# Mutational analysis of a minibinder against a Kribbella DUF5335 family protein

A tryptophan projecting from a helix is the most distinctive residue of the site examined on this target, a DUF5335 family protein from Kribbella sp. Beside it lie strands bearing a tyrosine and charged side chains, bordered by loops.

Target sequence: MITTTTITEIEPDDWQAELDRLTWQHEGDYVTIEVVGASLGDQVEVDRLPFAYVTYDHKADTALIVVGGTTARLPVALRHLITRPVKVVIDQEADSLLITDSDDTTTVVRFYRGE

Starting 94-residue minibinder: SEIKEEAAKIQNKVLKKYPDENEEALDDIDGLSVALRGDAKHALKRIKKGKEVSEEFLIEIVNQKESHIEFLEAFIKQYPGDEDAKELLELVKQ

Initially, the binder's third helix ran across the site, with His42, Lys45, Arg46 and Lys49 gathered around target Trp24. Binder Arg37 and Asp39 formed salt bridges with target Asp57 and Arg79, respectively, and binder Phe57 lay against target Tyr53.

All structures and binding outcomes described here were computed by a predictive model, not measured. Each candidate was made from the best design so far, termed the template, and its mutations were carried forward only if it improved on that design.

## Q11L

When Q11L was introduced into the starting design, predicted binding improved greatly, and the candidate became the template. Neither glutamine nor leucine at this helix 1 position made steady contact with the target. Elsewhere, binder Phe57 and Glu60 gained contacts with target Gly69 and Val76, respectively, while binder Val34 left target Leu64. Leucine may have acted indirectly, through the binder's own fold.

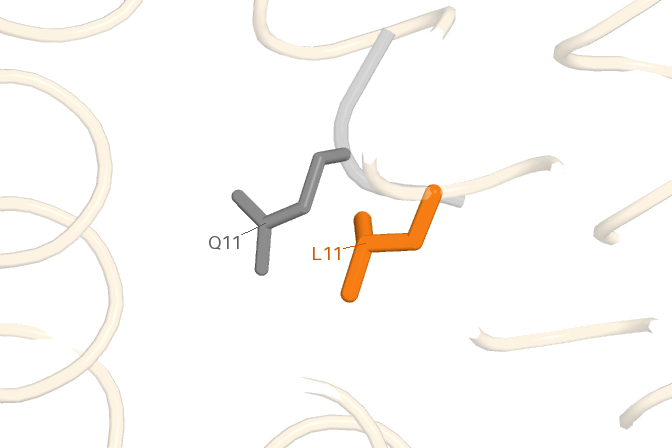
The Q11L site, with the old side chain gray and the new one orange; target residues, otherwise blue, are too distant to appear. Throughout, dashed lines are the polar contacts of just the one model drawn; the text follows the consensus of the predictions, so the two can differ.

## G38M + S54L

Given G38M + S54L, the candidate was expected to bind far less well than the template. In helix 3, Met38 kept the backbone hydrogen bond to target Tyr53 and pressed against target Thr55, Tyr56, Asp57 and Leu64. In the following loop, Leu54 lost serine's hydrogen bond to the backbone of target Gly69. Crowding, the missing hydroxyl, or both could have been responsible.

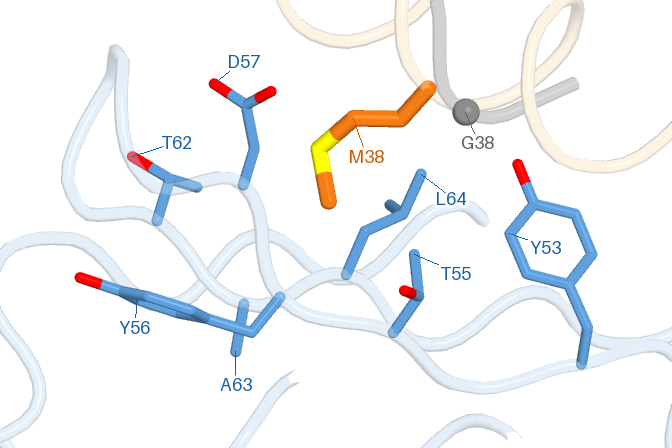
G38M among target residues including Tyr53, Thr55, Tyr56, Asp57 and Leu64.

## A35T

With A35T, modelled affinity was neither appreciably raised nor lowered. Threonine in helix 3 preserved alanine's contact with target Arg79 and also reached target Leu81, but the added surface brought no evident benefit.

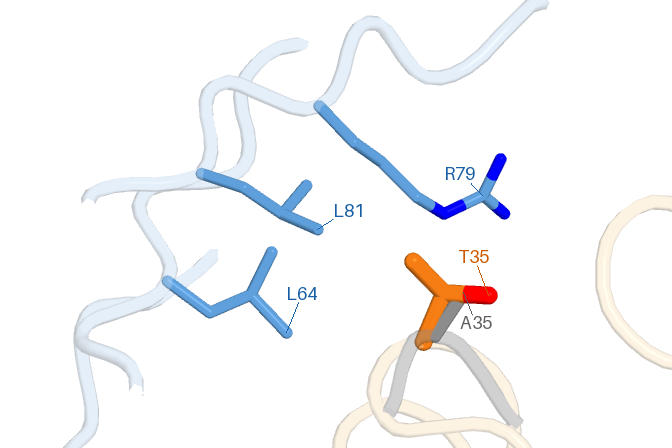
A35T with target Leu64, Arg79 and Leu81.

## N22L + E60D

Introducing N22L + E60D improved predicted binding, and both mutations entered the template. Position 22, in helix 2, had no steady target contact before or after. In helix 4, the shorter Asp60 retained glutamate's salt bridge to target Arg79 and its contact with target Val76. Binder Val34 regained target Leu64, while binder Asp27 lost its backbone hydrogen bond to target Lys59. These shifts did not clearly explain the gain, and neither mutation was tested alone.

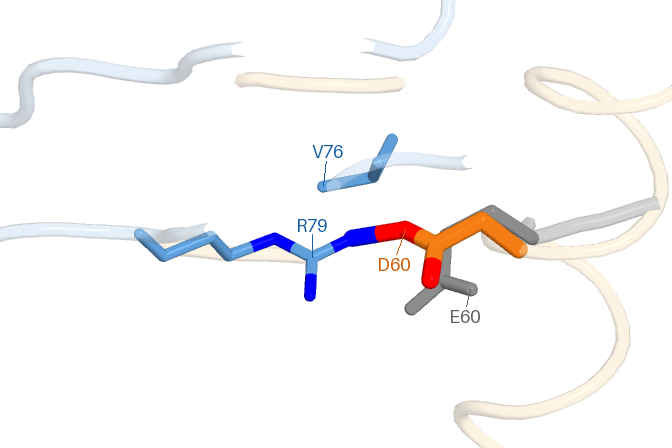
E60D with target Val76 and Arg79.

## D39L + F57L

Carrying D39L + F57L, the candidate was expected to fall far short of the template. Leu39 kept the backbone hydrogen bond to target Tyr53 but gave up aspartate's side-chain hydrogen bond to that residue and its salt bridge to target Arg79. Leu57 formed a backbone hydrogen bond with target Gly69, yet lost phenylalanine's packing against target Tyr53, Gly69 and Val76. Polar and aromatic contacts around the tyrosine thus disappeared together, and either loss may have mattered.

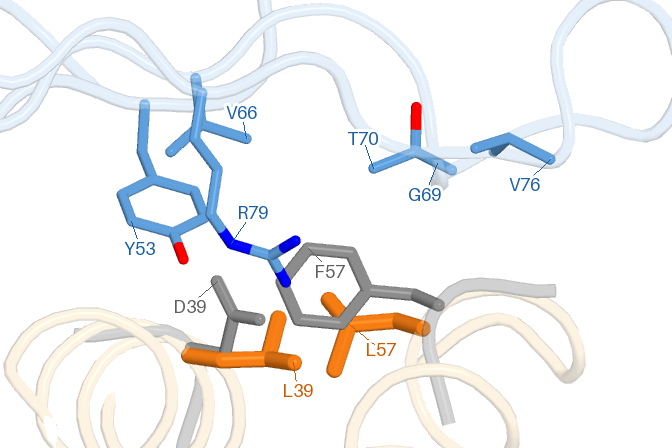
D39L + F57L amid target residues including Tyr53, Gly69, Val76 and Arg79.

## I29V + H68L

For I29V + H68L, computed affinity rose, and the pair was carried forward. Loop residue 29 only grazed target Lys59 in either form, and position 68, in helix 5, made no steady target contact. Binder Asp27 recovered its backbone hydrogen bond to target Lys59, while binder Val34 again left target Leu64. An effect within the binder was plausible, although the contacts did not establish one.

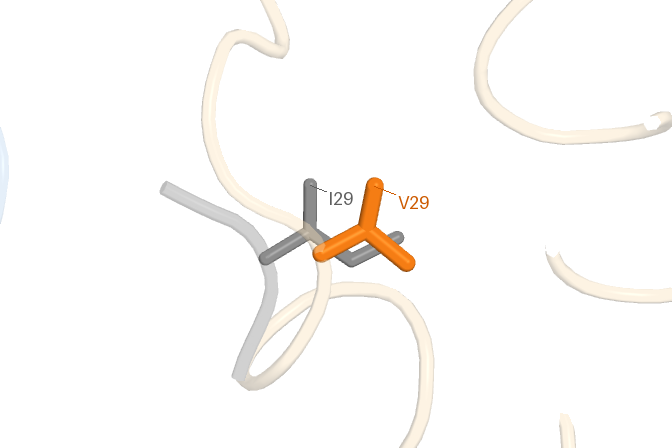
I29V, with no target residue near enough to be drawn.

## G38I + H42W

When G38I + H42W was introduced, predicted binding weakened sharply. Ile38 contacted target Tyr53, Asp57 and Leu64 but lacked glycine's backbone hydrogen bond to the tyrosine. Trp42 added target Thr23 to histidine's contacts with target Trp24 and Tyr53, while binder Lys45 lost contact with that tryptophan. The extra bulk may have kept helix 3 from seating closely.

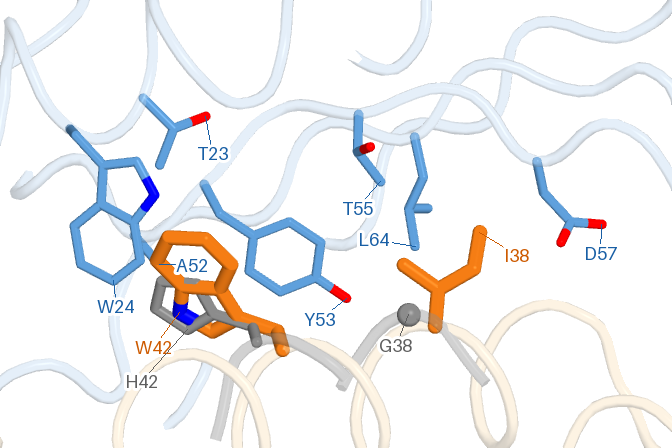
G38I + H42W near target residues including Thr23, Trp24, Tyr53, Asp57 and Leu64.

## R37L + G38A

Given R37L + G38A, the candidate was expected to bind less well than the template. Leu37 merely brushed target Asp57, with which arginine had formed a salt bridge, and Ala38 rested against target Tyr53 without glycine's backbone hydrogen bond. The bridge from binder Asp30 to target Lys59 also disappeared, making reduced charge pairing a reasonable explanation.

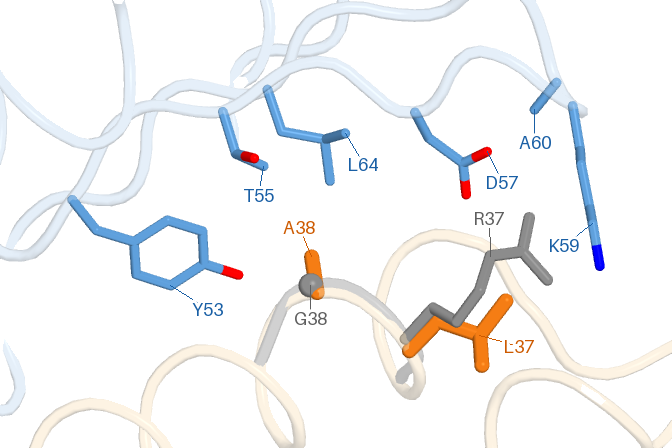
R37L + G38A beside target residues including Tyr53, Asp57 and Lys59.

## E56D + F57K

With E56D + F57K, modelled affinity was lowered. In helix 4, Asp56 kept glutamate's contact with target Pro75 but no longer reached target Ala72. Lys57 exchanged aromatic packing against target Tyr53 and Gly69 for a backbone hydrogen bond to the latter. It also brought a positive charge close to target Arg79, which was probably unfavorable.

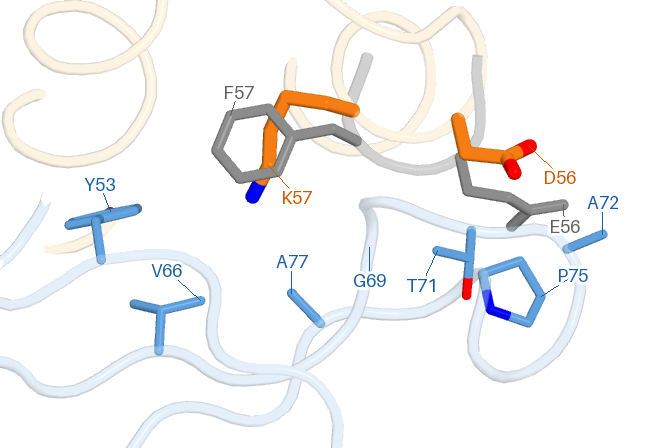
E56D + F57K with target residues including Tyr53, Gly69, Ala72 and Pro75.

## Q64N

Introducing Q64N left predicted binding essentially unchanged. The loop glutamine had only skimmed target Arg79, and the shorter asparagine made no steady contact. Neither this loss nor the separation of binder Val34 from target Thr62 appeared costly.

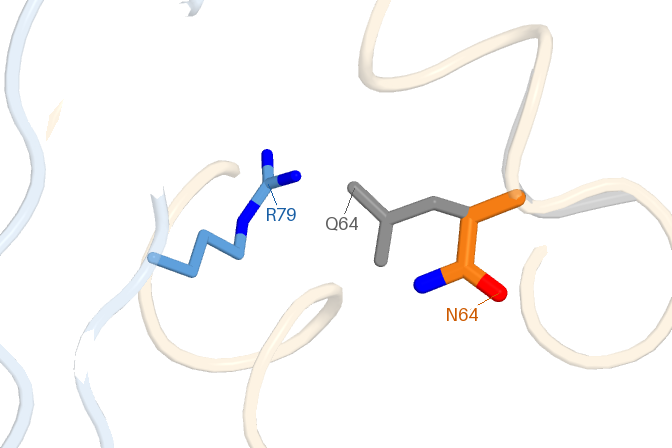
Q64N with target Arg79.

## A35G + K45N

Carrying A35G + K45N, the candidate was expected to roughly equal the template in binding. Gly35 made only glancing contact with target Tyr53 and Arg79, whereas alanine had rested on the arginine. Asn45 lost lysine's salt bridge to target Asp20 and most of its contact with target Trp24. Both original side chains therefore seemed dispensable, despite lying in the interface.

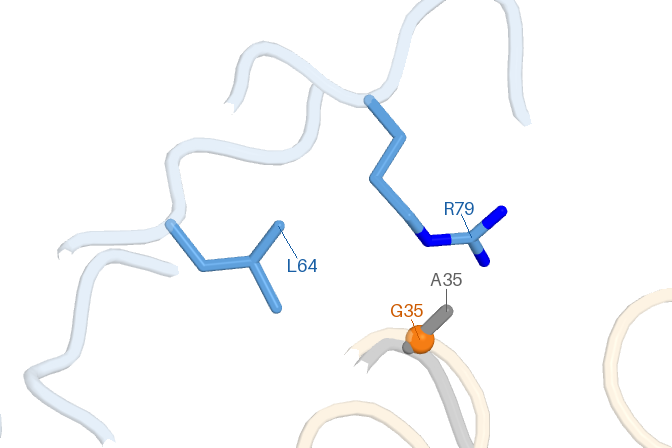
A35G with target Leu64 and Arg79.

## K45R + F57Y

For K45R + F57Y, computed affinity fell below that of the template. Arg45 maintained the salt bridge to target Asp20 but not the contact with target Trp24. Tyr57 scarcely reached target Tyr53 and no longer lay against target Gly69, whose hydrogen bond from binder Ser54 was also lost. The added hydroxyl may have been hard to accommodate where phenylalanine had fitted.

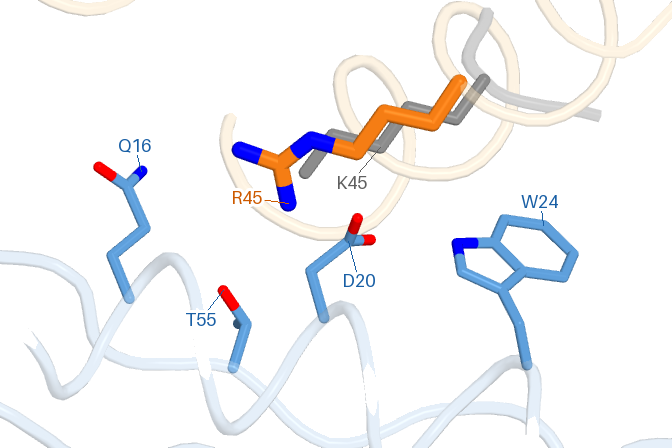
K45R with target Gln16, Asp20, Trp24 and Thr55.

## H42R + K45D

When H42R + K45D was introduced, predicted binding stayed about the same. Arg42 kept histidine's contacts with target Trp24 and Tyr53, reached target Thr23, and formed a salt bridge with target Glu27, while binder Lys51 lost its own. Asp45 gave up the bridge to target Asp20 but remained against the tryptophan and hydrogen-bonded to it. Binder Gly38 lost its backbone bond to the tyrosine. Gains and losses may have balanced.

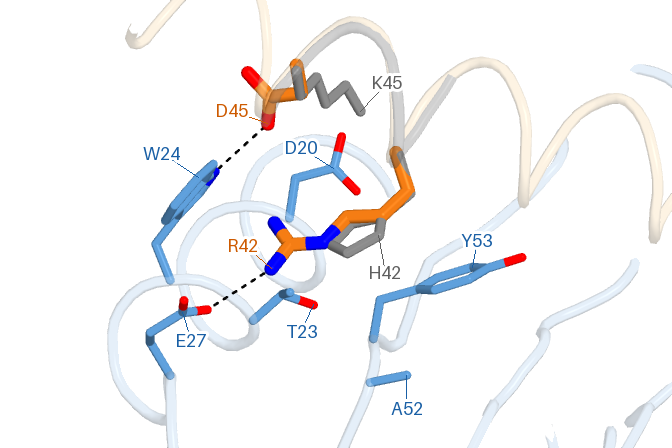
H42R + K45D among target residues including Asp20, Trp24, Glu27 and Tyr53.

## D27N

Given D27N, the candidate was expected to bind about as well as the template. Both residues at this helix 2 position made a backbone hydrogen bond to target Lys59, an interaction that apparently did not need the side chain's charge.

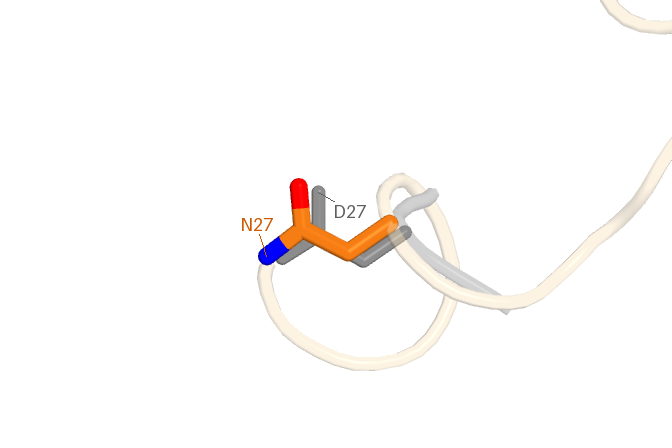
D27N, with no target residue within drawing distance.

## R37V + D39E

With R37V + D39E, modelled affinity was greatly lowered. Val37 lost arginine's salt bridge to target Asp57 and its contact with target Lys59. Glu39 still paired with target Arg79 and kept both packing and the backbone bond at target Tyr53, but the side-chain hydrogen bond to that tyrosine was gone. Length as well as charge may therefore matter at binder position 39.

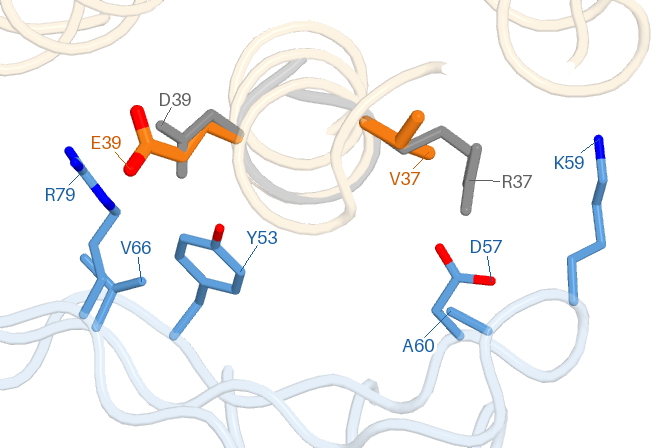
R37V + D39E near target residues including Tyr53, Asp57, Lys59 and Arg79.

## E56D + F57Y

Introducing E56D + F57Y weakened predicted binding. Asp56 withdrew from target Ala72 and Pro75 and only grazed target Arg73 and Leu74, while Tyr57 retained just marginal contact with target Tyr53 and Gly69. Helix 4 appeared to sit more loosely against this loop, although the mutations' contributions could not be separated.

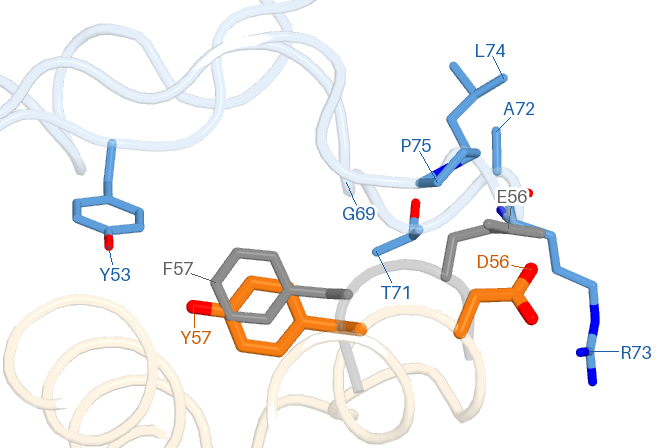
E56D + F57Y beside target residues including Tyr53, Gly69, Ala72 and Pro75.

## D28E + A35V

Carrying D28E + A35V, the candidate was expected to roughly match the template in binding. Either acid at position 28, in helix 2, only brushed target Lys59. Val35, like threonine earlier, kept contact with target Arg79 and added target Leu81, again without evident advantage.

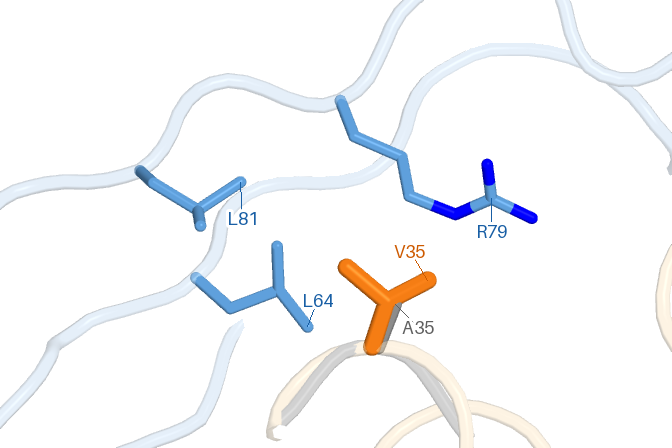
A35V with target Leu64, Arg79 and Leu81.

## G38A + K45E

For G38A + K45E, computed affinity neither rose nor fell appreciably. Ala38 replaced the backbone hydrogen bond to target Tyr53 with packing against that residue and target Leu64. Glu45 stayed against target Trp24 but lost the bridge to target Asp20. Unless the mutations offset each other, a methyl group was tolerable at binder position 38, suggesting that the earlier decline with R37L + G38A owed more to losing the arginine.

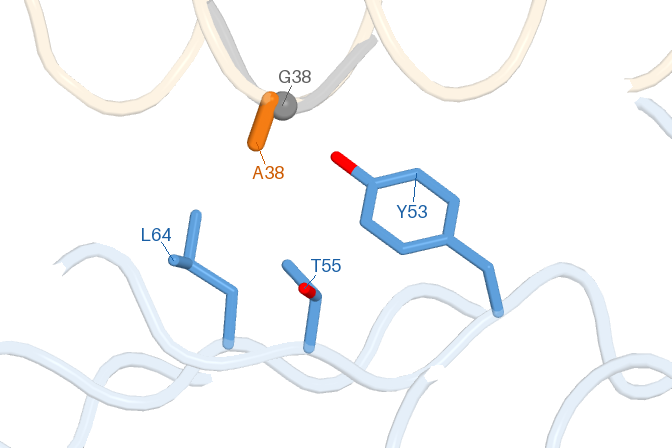
G38A with target Tyr53, Thr55 and Leu64.

## R37Q + K49I

When R37Q + K49I was introduced, predicted binding weakened. Ile49 lay against target Trp24 as lysine had, whereas neutral Gln37 lost the salt bridge to target Asp57 and only skimmed that residue and target Lys59. The missing charge pair was the likelier cause, consistent with the other replacements of binder Arg37.

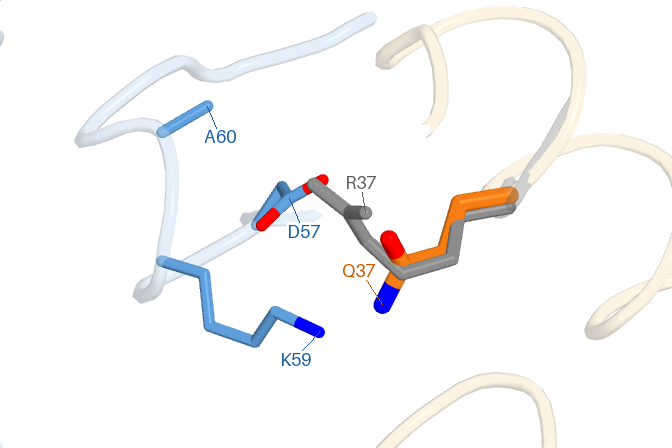
R37Q with target Asp57, Lys59 and Ala60.

## The resulting design and the preferences of the site

The best design combined Q11L + N22L + E60D + I29V + H68L. It was predicted to bind far better than the starting design, and its interface was modelled with confidence.

Final sequence: SEIKEEAAKILNKVLKKYPDELEEALDDVDGLSVALRGDAKHALKRIKKGKEVSEEFLIDIVNQKESLIEFLEAFIKQYPGDEDAKELLELVKQ

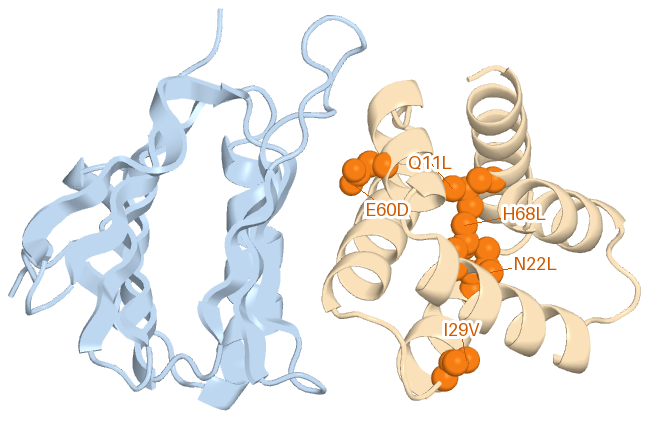
The whole final complex, with the target pale blue, the binder pale orange and the side chains that differ from the start as orange spheres.

Every improving candidate placed a leucine at a position without steady target contact, although only Q11L isolated such a change. The predictions thus favored refining the binder's body while conserving the chemistry of its interface.

At the center of that interface, they favored binder Arg37 paired with target Asp57, and the short acid Asp39 linking target Tyr53 and Arg79. Between these, binder position 38 suited glycine, or at most alanine. Binder Phe57 supplied a nonpolar ring against target Tyr53 and Gly69, supported by an acid at binder position 60 facing target Arg79. These preferences were inferred from paired mutations and remain provisional. Around target Trp24, binder His42, Arg46, Lys49 and Lys51 provided packing, while binder position 45 accepted varied charge. Binder position 35 likewise tolerated several small side chains.

The predictions argued against bulk at binder position 38, removing the charge at 37, lengthening or neutralizing the acid at 39, and replacing the phenyl ring at 57, even with tyrosine.